User: The target is an RNA polymerase sigma factor of the Sigma-70 family, from Armatimonadota.
Target sequence: MAARQMEDVWRRFKGSGDSRARDAIINNYAYLVKITAGRVVSNLPPNLEREDLYTAGSMGLIKAVDQFDPGRQVKFETYAIALIRGAILESLREEDWVPRSIRERAKTLERAFFELELSLGRPPKED
Starting binder, a 70-residue minibinder: SRAIKRLRRQLGRYSDEQFRMAYREIKKDVNDPDRLEQIKKALAAQGIDLSKDEFALMMLLVKLEIDDEQ

The predicted pose of the binder on its target:
Amino acid sequence: MAARQMEDVWRRFKGSGDSRARDAIINNYAYLVKITAGRVVSNLPPNLEREDLYTAGSMGLIKAVDQFDPGRQVKFETYAIALIRGAILESLREEDWVPRSIRERAKTLERAFFELELSLGRPPKED
Amino acid sequence: SRAIKRLRRQLGRYSDEQFRMAYREIKKDVNDPDRLEQIKKALAAQGIDLSKDEFALMMLLVKLEIDDEQ
């Protein structure tokens, strides 16, 4: 999205609380969750995948959008990456003790859940 | 994914059918803001009244899933 268009979207969100503007900002910066999750997972045991971090990272992005002050002299991306990383690391603190066998069983049940969703027109992920 | 499982848990007040319907509807038009706003209203009319954070989370997970499939 062009810089001037994003500036207008930020103005609408911070000025009036426009929910469409909020969703547009969040959608535009979703890629930061993918990048940040990828950076974090590259330093972790191989039993974790980038996708395992997406919910926590997404909550971090939403918080960053809500809390960011466009009047600051910091780029949103820099601010958002910090909050995304912080949310991911906090989530990992809660889950670092989960044994691998339990995690593999959870993946099996998740795949079964997604097989039921095949009737919704989306194929299961290959792992 | 674990992300979807965590989201499902956060939306525990909804049935599996309600969750799948919301996820499917958002997936149809995740990159169309006008359609997404209509989807919010349609889901609310069916008793699936997602908070702004719940909707944003589902939207993000759908978008990230699609991006990973590419």
Every structure and outcome we discuss is a computer model's prediction, and none has been tested at the bench. First, P33I, at the start of the binder's helix 3: could you give me your verdict on it, a help, a hindrance, or neither for binding the target?

Advisor: A help, by the model's prediction, and a plain one. In the starting design, P33 makes no steady contact with the target. I33 rests against the target's R20, A24 and N27. The likely reason is that isoleucine offers a larger greasy surface, which suits A24 and the carbon-rich part of R20. P33I is carried forward, so the design containing it is the current lead.

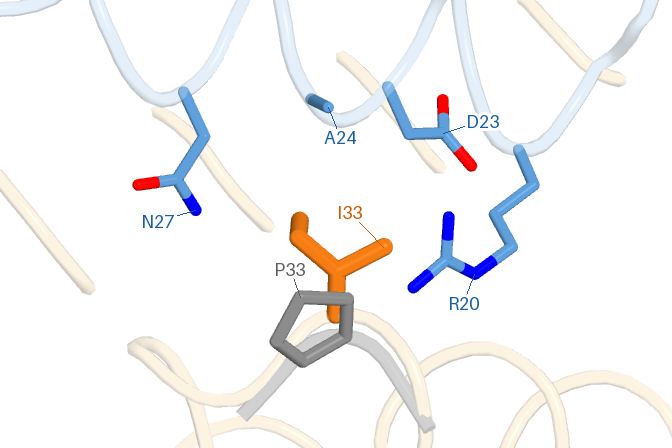
Close-up of P33I, with the old side chain in gray, the new one in orange and the target's R20, D23, A24 and N27 in blue. Here and below, any dashes link polar atoms that lie close in one sampled model; a bond that most other predictions lack is treated as absent in the text.

User: Next is L60F, in the middle of the binder's helix 4. Tell me plainly whether it helps or harms the binder's binding.

Advisor: Harms, and the predicted drop is large. L60 sits among the target's I26, A30, S58, L61 and I62, a mostly greasy pocket that suits leucine. With F60, the model no longer settles on a reliable placement for the binder, so there are no new contacts to compare. Phenylalanine is just as greasy but bulkier, so the pocket may simply lack room for the ring. The current lead keeps L60.

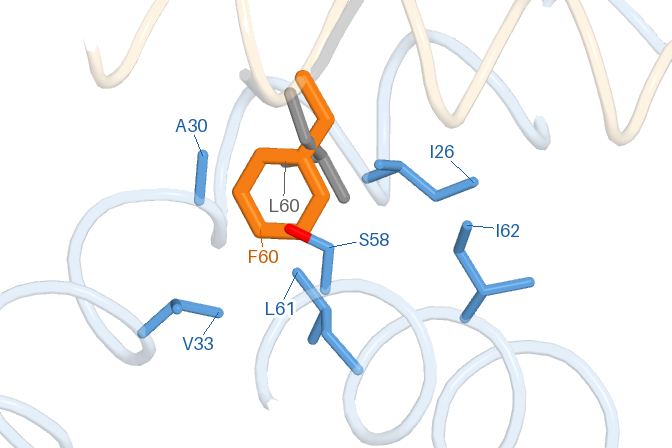
Close-up of L60F, with the target's I26, A30, V33, S58, L61 and I62 drawn.

User: One turn further along helix 4 is L64. Would the L64Y variant be a stronger or a weaker candidate for binding the target?

Advisor: Neither; it is predicted to be about equivalent. L64 lies against the target's V33 and Y54. Y64 keeps both neighbors, adds A30 and K34, and its side chain hydrogen-bonds to the backbone of A30. Elsewhere, though, the binder's R9 loses its salt bridge with the target's E95, and L57 loses its contacts with S58 and M59. Those losses may offset the gains. The mutation is not adopted, and L64 stays.

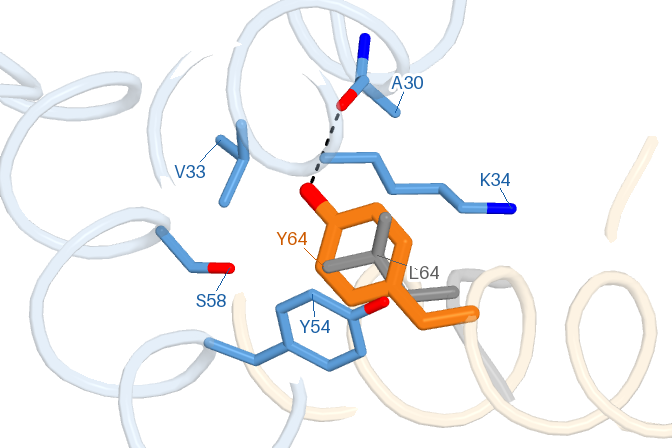
Close-up of L64Y, with the target's A30, V33, K34, Y54 and S58 drawn.

User: Now K27R, on the binder's helix 2. Could it boost the avidity of the binder for the target?

Advisor: Yes, it likely boosts binding, with a plain predicted gain. The contacts at this position don't explain it, because neither K27 nor R27 steadily touches the target, and both carry a positive charge. The modelled changes are elsewhere: the binder's R2 gains a salt bridge with the target's E49, while L64 reaches K34. R2 also gives up its contact with W97, and A3 loses a backbone hydrogen bond to T55. Whether these shifts cause the gain is unclear. K27R joins P33I in the current lead.

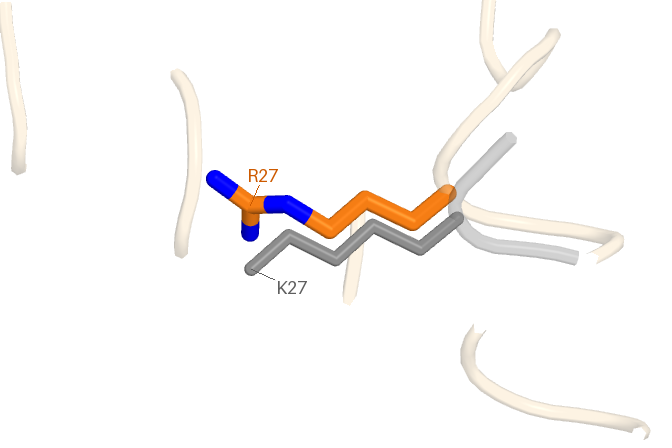
Close-up of K27R, where no target residue is near enough to be drawn.

User: K5E reverses a charge on the binder's helix 1. Is the K5E variant a stronger binder?

Advisor: No, it is predicted to bind about as well. Neither K5 nor E5 has a steady contact with the target, so the reversed charge probably has no close partner to attract or repel. The mutation is left out, and K5 remains in the current lead.

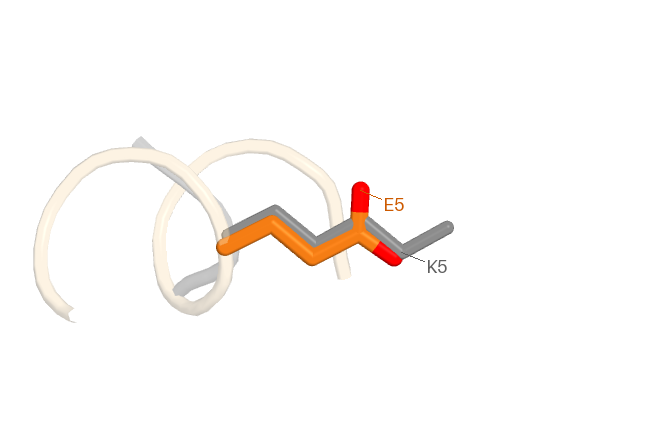
Close-up of K5E, where no target residue is near enough to be drawn.

User: Back on helix 4, is this binder improved by F55W?

Advisor: It appears not; predicted binding worsens. F55 only grazes the target's D23, whereas W55 forms a hydrogen bond with it. That gain comes with losses elsewhere: the binder's R2 no longer pairs with the target's E49, K63 loses its hydrogen bond to N27, and L64 moves off K34. One possible reading is that the larger tryptophan disturbs the fit around it, at a cost that one new hydrogen bond does not repay. F55 stays.

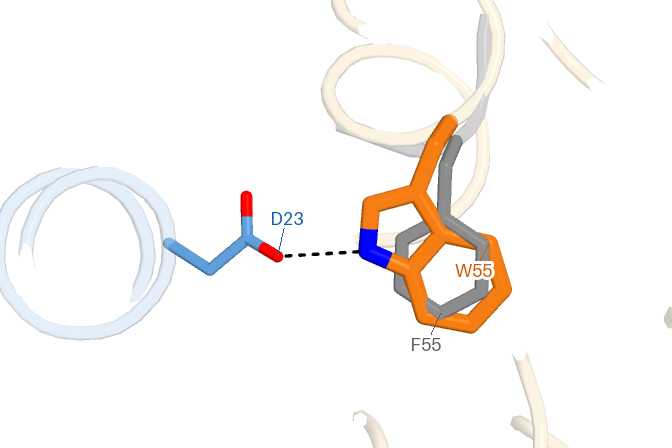
Close-up of F55W, with the old binder laid onto the new pose and the target's D23 drawn.

User: At the very first residue, could you give me your verdict on S1Y: a help, a hindrance, or neither for binding the target?

Advisor: A hindrance, according to the prediction. S1 sits in a loop and makes only slight contact with the target's E51. Y1 forms a hydrogen bond to E51, but through its backbone, so the tyrosine ring itself contributes no listed contact. Meanwhile the neighboring R2 loses its salt bridge with E49. The bulkier residue may be disturbing R2, though that is only an inference. The current lead keeps S1.

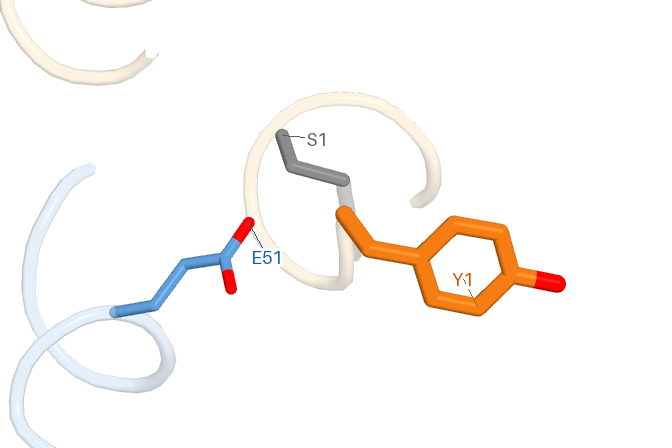
Close-up of S1Y, with the target's E51 drawn.

User: Then R2 itself, on helix 1. Tell me plainly whether R2K helps or harms the binder's binding.

Advisor: Neither, really; the predicted level is about the same. In the current lead, R2 forms salt bridges with the target's E49 and D52, and its backbone hydrogen-bonds to E51. K2 keeps all of these and also rests against E51. Lysine carries the same positive charge, which is probably what this acidic patch calls for. With no gain predicted, R2 stays.

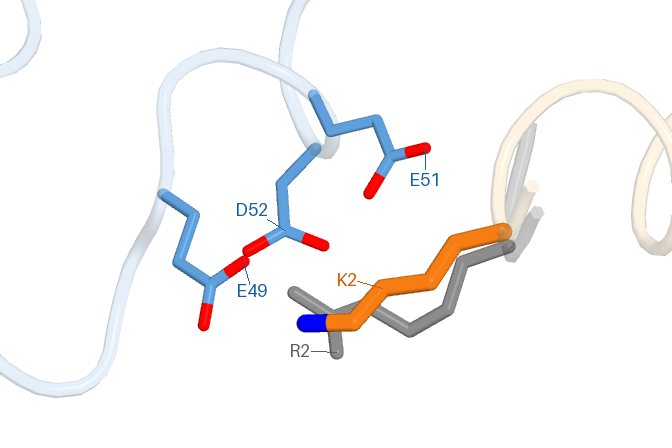
Close-up of R2K, with the target's E49, E51 and D52 drawn.

User: K41E is another charge reversal, this time on helix 3. Would this variant be a stronger or a weaker candidate for binding the target?

Advisor: Neither; it seems equivalent in the model. K41 has no steady contact with the target, and E41 has none either. As at K5, the charge probably sits too far from the target to matter much. The mutation is not carried forward.

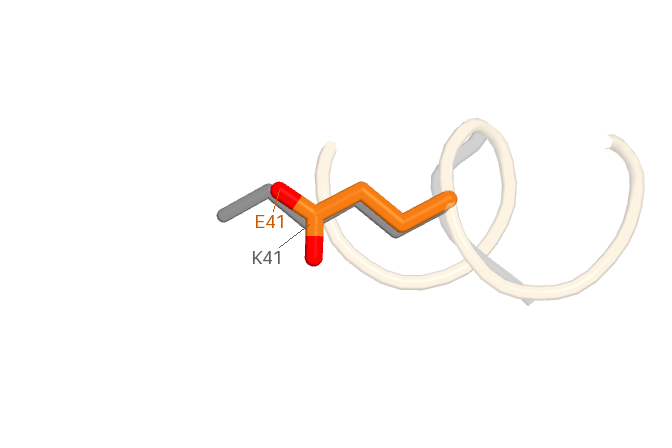
Close-up of K41E, where no target residue is near enough to be drawn.

User: G12 lies in the loop after helix 1. Could G12P boost the avidity of the binder for the target?

Advisor: No, binding is predicted to stay level. Neither G12 nor P12 steadily touches the target. Proline is more rigid than glycine, but this loop seems to tolerate it, at least as far as predicted binding goes. The current lead still has G12.

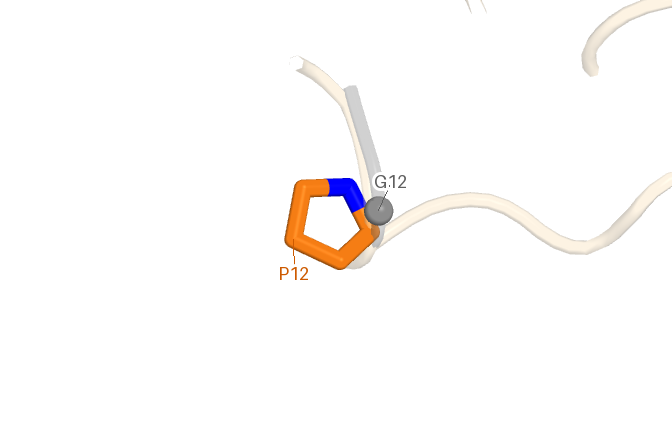
Close-up of G12P, where no target residue is near enough to be drawn.

User: Near the end of helix 4, D68 could be cut back to glycine. Is the D68G variant a stronger binder?

Advisor: No, it's predicted to be a weaker one. D68 forms salt bridges with the target's K34 and R50, and it both hydrogen-bonds to and rests against Y54. G68 has no side chain to do any of this, and its steady contacts disappear. Losing a negative charge between two positive ones is the likely reason. Some contacts appear elsewhere, such as the binder's L57 against T55, but they don't make up the difference. D68 is kept.

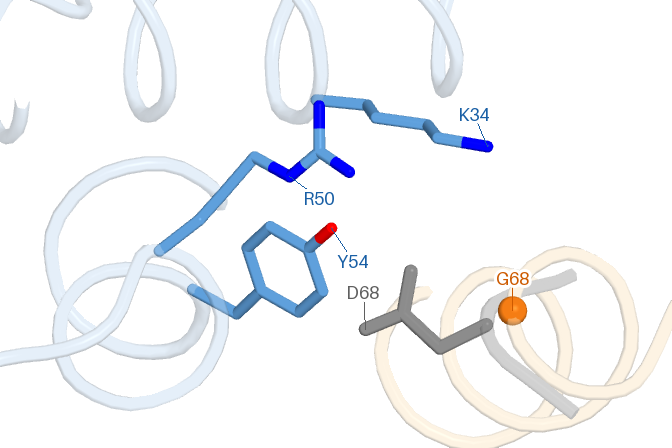
Close-up of D68G, with the target's K34, R50 and Y54 drawn.

User: What if that position gets a large side chain instead? Is this binder improved by D68W?

Advisor: It appears not; predicted binding worsens here too. W68 ends up with no steady target contact, so the salt bridges with K34 and R50 and the hydrogen bond to Y54 are all gone. Tryptophan has bulk but no negative charge, which suggests that size cannot stand in for charge at this position. The current lead is unchanged.

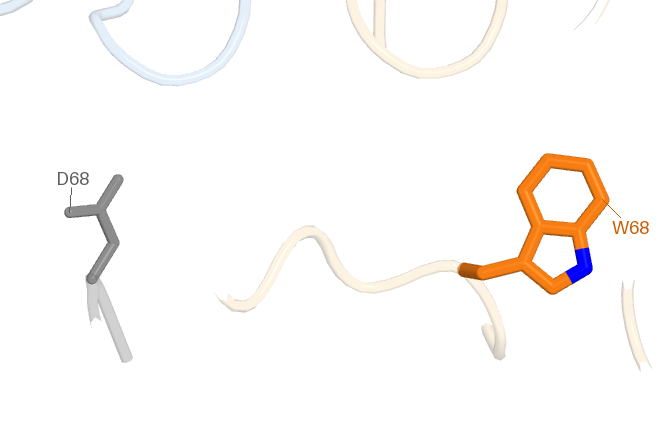
Close-up of D68W, with the old binder laid onto the new pose and no target residue near enough to be drawn.

User: Returning to R2, could you give me your verdict on R2H: a help, a hindrance, or neither for binding the target?

Advisor: A hindrance, the model predicts. H2 still hydrogen-bonds to the target's D52 and rests against it, but the salt bridges with E49 and D52 are lost, as is the backbone hydrogen bond to E51. Histidine is mostly uncharged at neutral pH, so it probably answers these acidic residues less well than arginine or lysine. R2 stays.

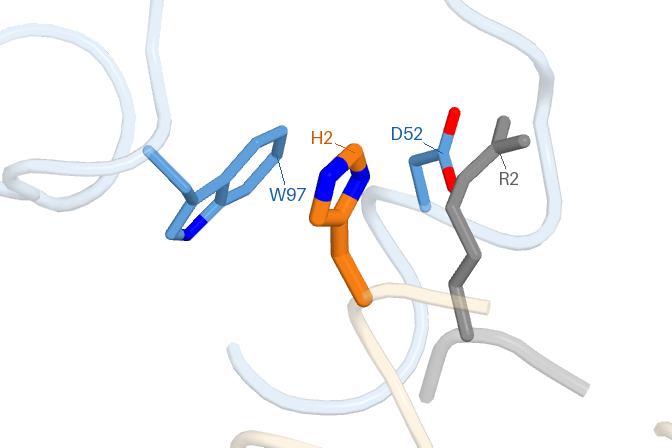
Close-up of R2H, with the old binder laid onto the new pose and the target's D52 and W97 drawn.

User: L64Y was first tried before K27R was in place. Now that R27 is there, tell me plainly whether L64Y helps or harms the binder's binding.

Advisor: Harms, with a large predicted drop. In this lead, L64 lies against the target's V33, K34 and Y54. Here the whole binder shifts in the model, and Y64 lands against R93 instead. The binder's K40 also loses its salt bridge with D23. The contacts show that the pose changes but not why, and the earlier, level result means tyrosine is not always predicted to be harmful here. L64 remains.

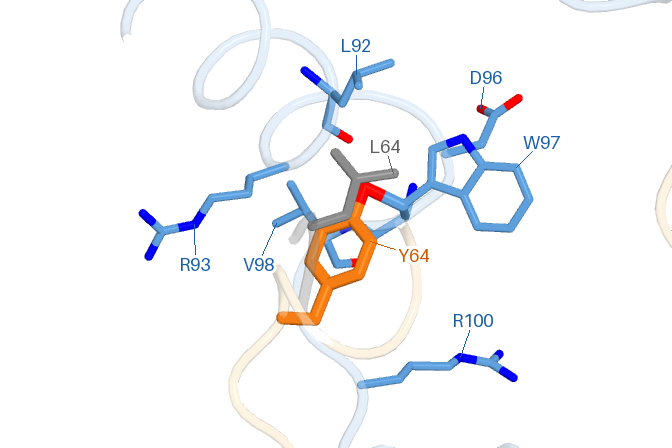
Close-up of L64Y in the newer lead, with the old binder laid onto the new pose and the target's L92, R93, D96, W97, V98 and R100 drawn.

User: D53R reverses a charge on helix 4. Would it be a stronger or a weaker candidate for binding the target?

Advisor: Weaker, it seems, and by a large predicted margin. D53 forms a salt bridge with the target's R22, although it also sits near the like-charged D66. R53 makes only slight contact with R22, M59 and I62. Swapping an attraction to R22 for a repulsion is the likely reason, and being closer in charge to what D66 would favor doesn't rescue it. D53 is kept.

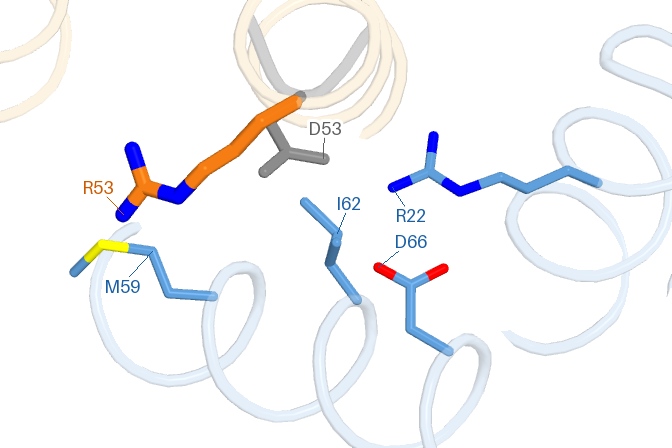
Close-up of D53R, with the target's R22, M59, I62 and D66 drawn.

User: On helix 1, could R6K boost the avidity of the binder for the target?

Advisor: No, binding likely stays level, by the prediction. R6 has only a light touch on the target's T55 in the current lead, and K6 rests against the same residue a little more firmly. The positive charge is kept and little else changes, which fits the level result. R6 stays.

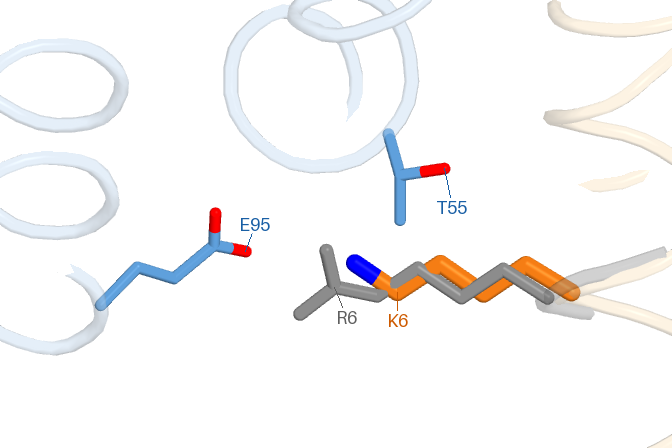
Close-up of R6K, with the target's T55 and E95 drawn.

User: F55 again, this time losing its ring. Is the F55I variant a stronger binder?

Advisor: No, it's predicted to be a much weaker one. F55 has only a slight contact with the target's D23, yet with I55 the model finds no dependable placement for the binder. The target contacts don't explain so large a drop. Since both isoleucine and the larger tryptophan do worse, phenylalanine may matter for how the binder itself packs, but that is a guess. F55 stays.

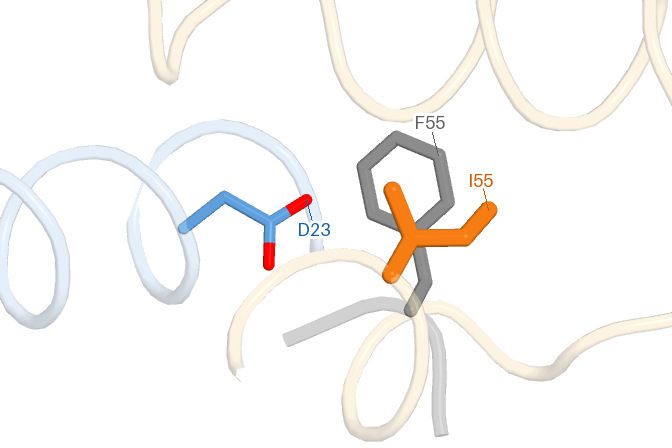
Close-up of F55I, with the variant laid onto the earlier design's pose and the target's D23 drawn.

User: And on helix 3, is this binder improved by E37A?

Advisor: It appears not; predicted binding worsens greatly. E37 rests against the target's R20, with the like-charged D23 close by. A37 is small and uncharged, so it cannot offer R20 the same partner, and the model loses a reliable placement for the binder. Losing that partner is a plausible reason, though the drop is larger than one contact would suggest. The current lead keeps E37.

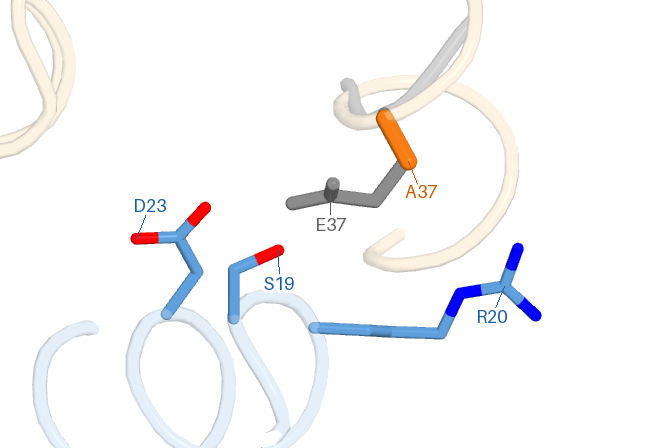
Close-up of E37A, with the variant laid onto the earlier design's pose and the target's S19, R20 and D23 drawn.

User: Which design stands as the best overall, and how does it compare with the start?

Advisor: It is the design carrying P33I and K27R, and it is predicted to be far better than the starting binder.
Final binder sequence: SRAIKRLRRQLGRYSDEQFRMAYREIRKDVNDIDRLEQIKKALAAQGIDLSKDEFALMMLLVKLEIDDEQ

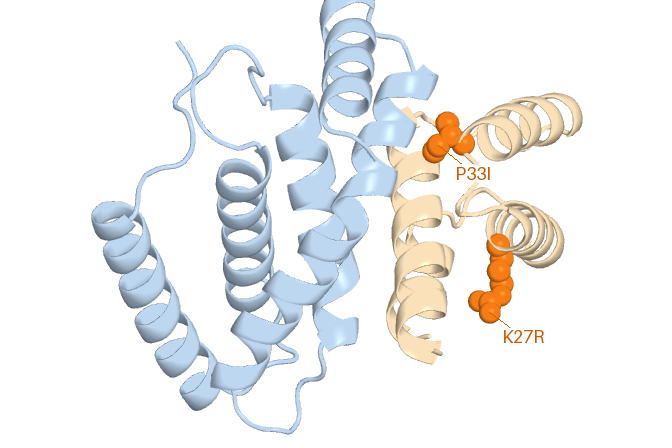
The whole final complex, with the target in pale blue, the binder in pale orange and the side chains that differ from the start shown as orange spheres.

User: So what does this target want from a binder?

Advisor: The predictions favor a greasy core on helix 4 with charges matched around it. At the core, L60 sits among the target's I26, A30, S58, L61 and I62, and leucine is favored over the bulkier phenylalanine. L64, against V33, K34 and Y54, is also best left alone: tyrosine is level in one lead and much worse in the next. At the start of helix 3, isoleucine at position 33 is favored over proline, adding contact with R20, A24 and N27.

Around that core, each charge should oppose its target neighbor. Position 2 wants a full positive charge facing E49 and D52; arginine and lysine both serve, while histidine falls short. Position 68 wants a negative charge between K34 and R50, which neither glycine nor tryptophan supplies. D53 should stay negative toward R22, and E37 is best kept beside R20.

Two positions call for caution because contacts don't account for them. F55 hardly touches the target, yet both replacements tried are predicted to be worse. K27R is predicted to help without touching the target at all. By contrast, K5E, G12P and K41E, all away from the target, leave predicted binding about level, so such sites look freer to change. What to avoid, then, is extra bulk at L60, lost or reversed charge at the paired positions, and the assumption that a residue with few target contacts is always free to change.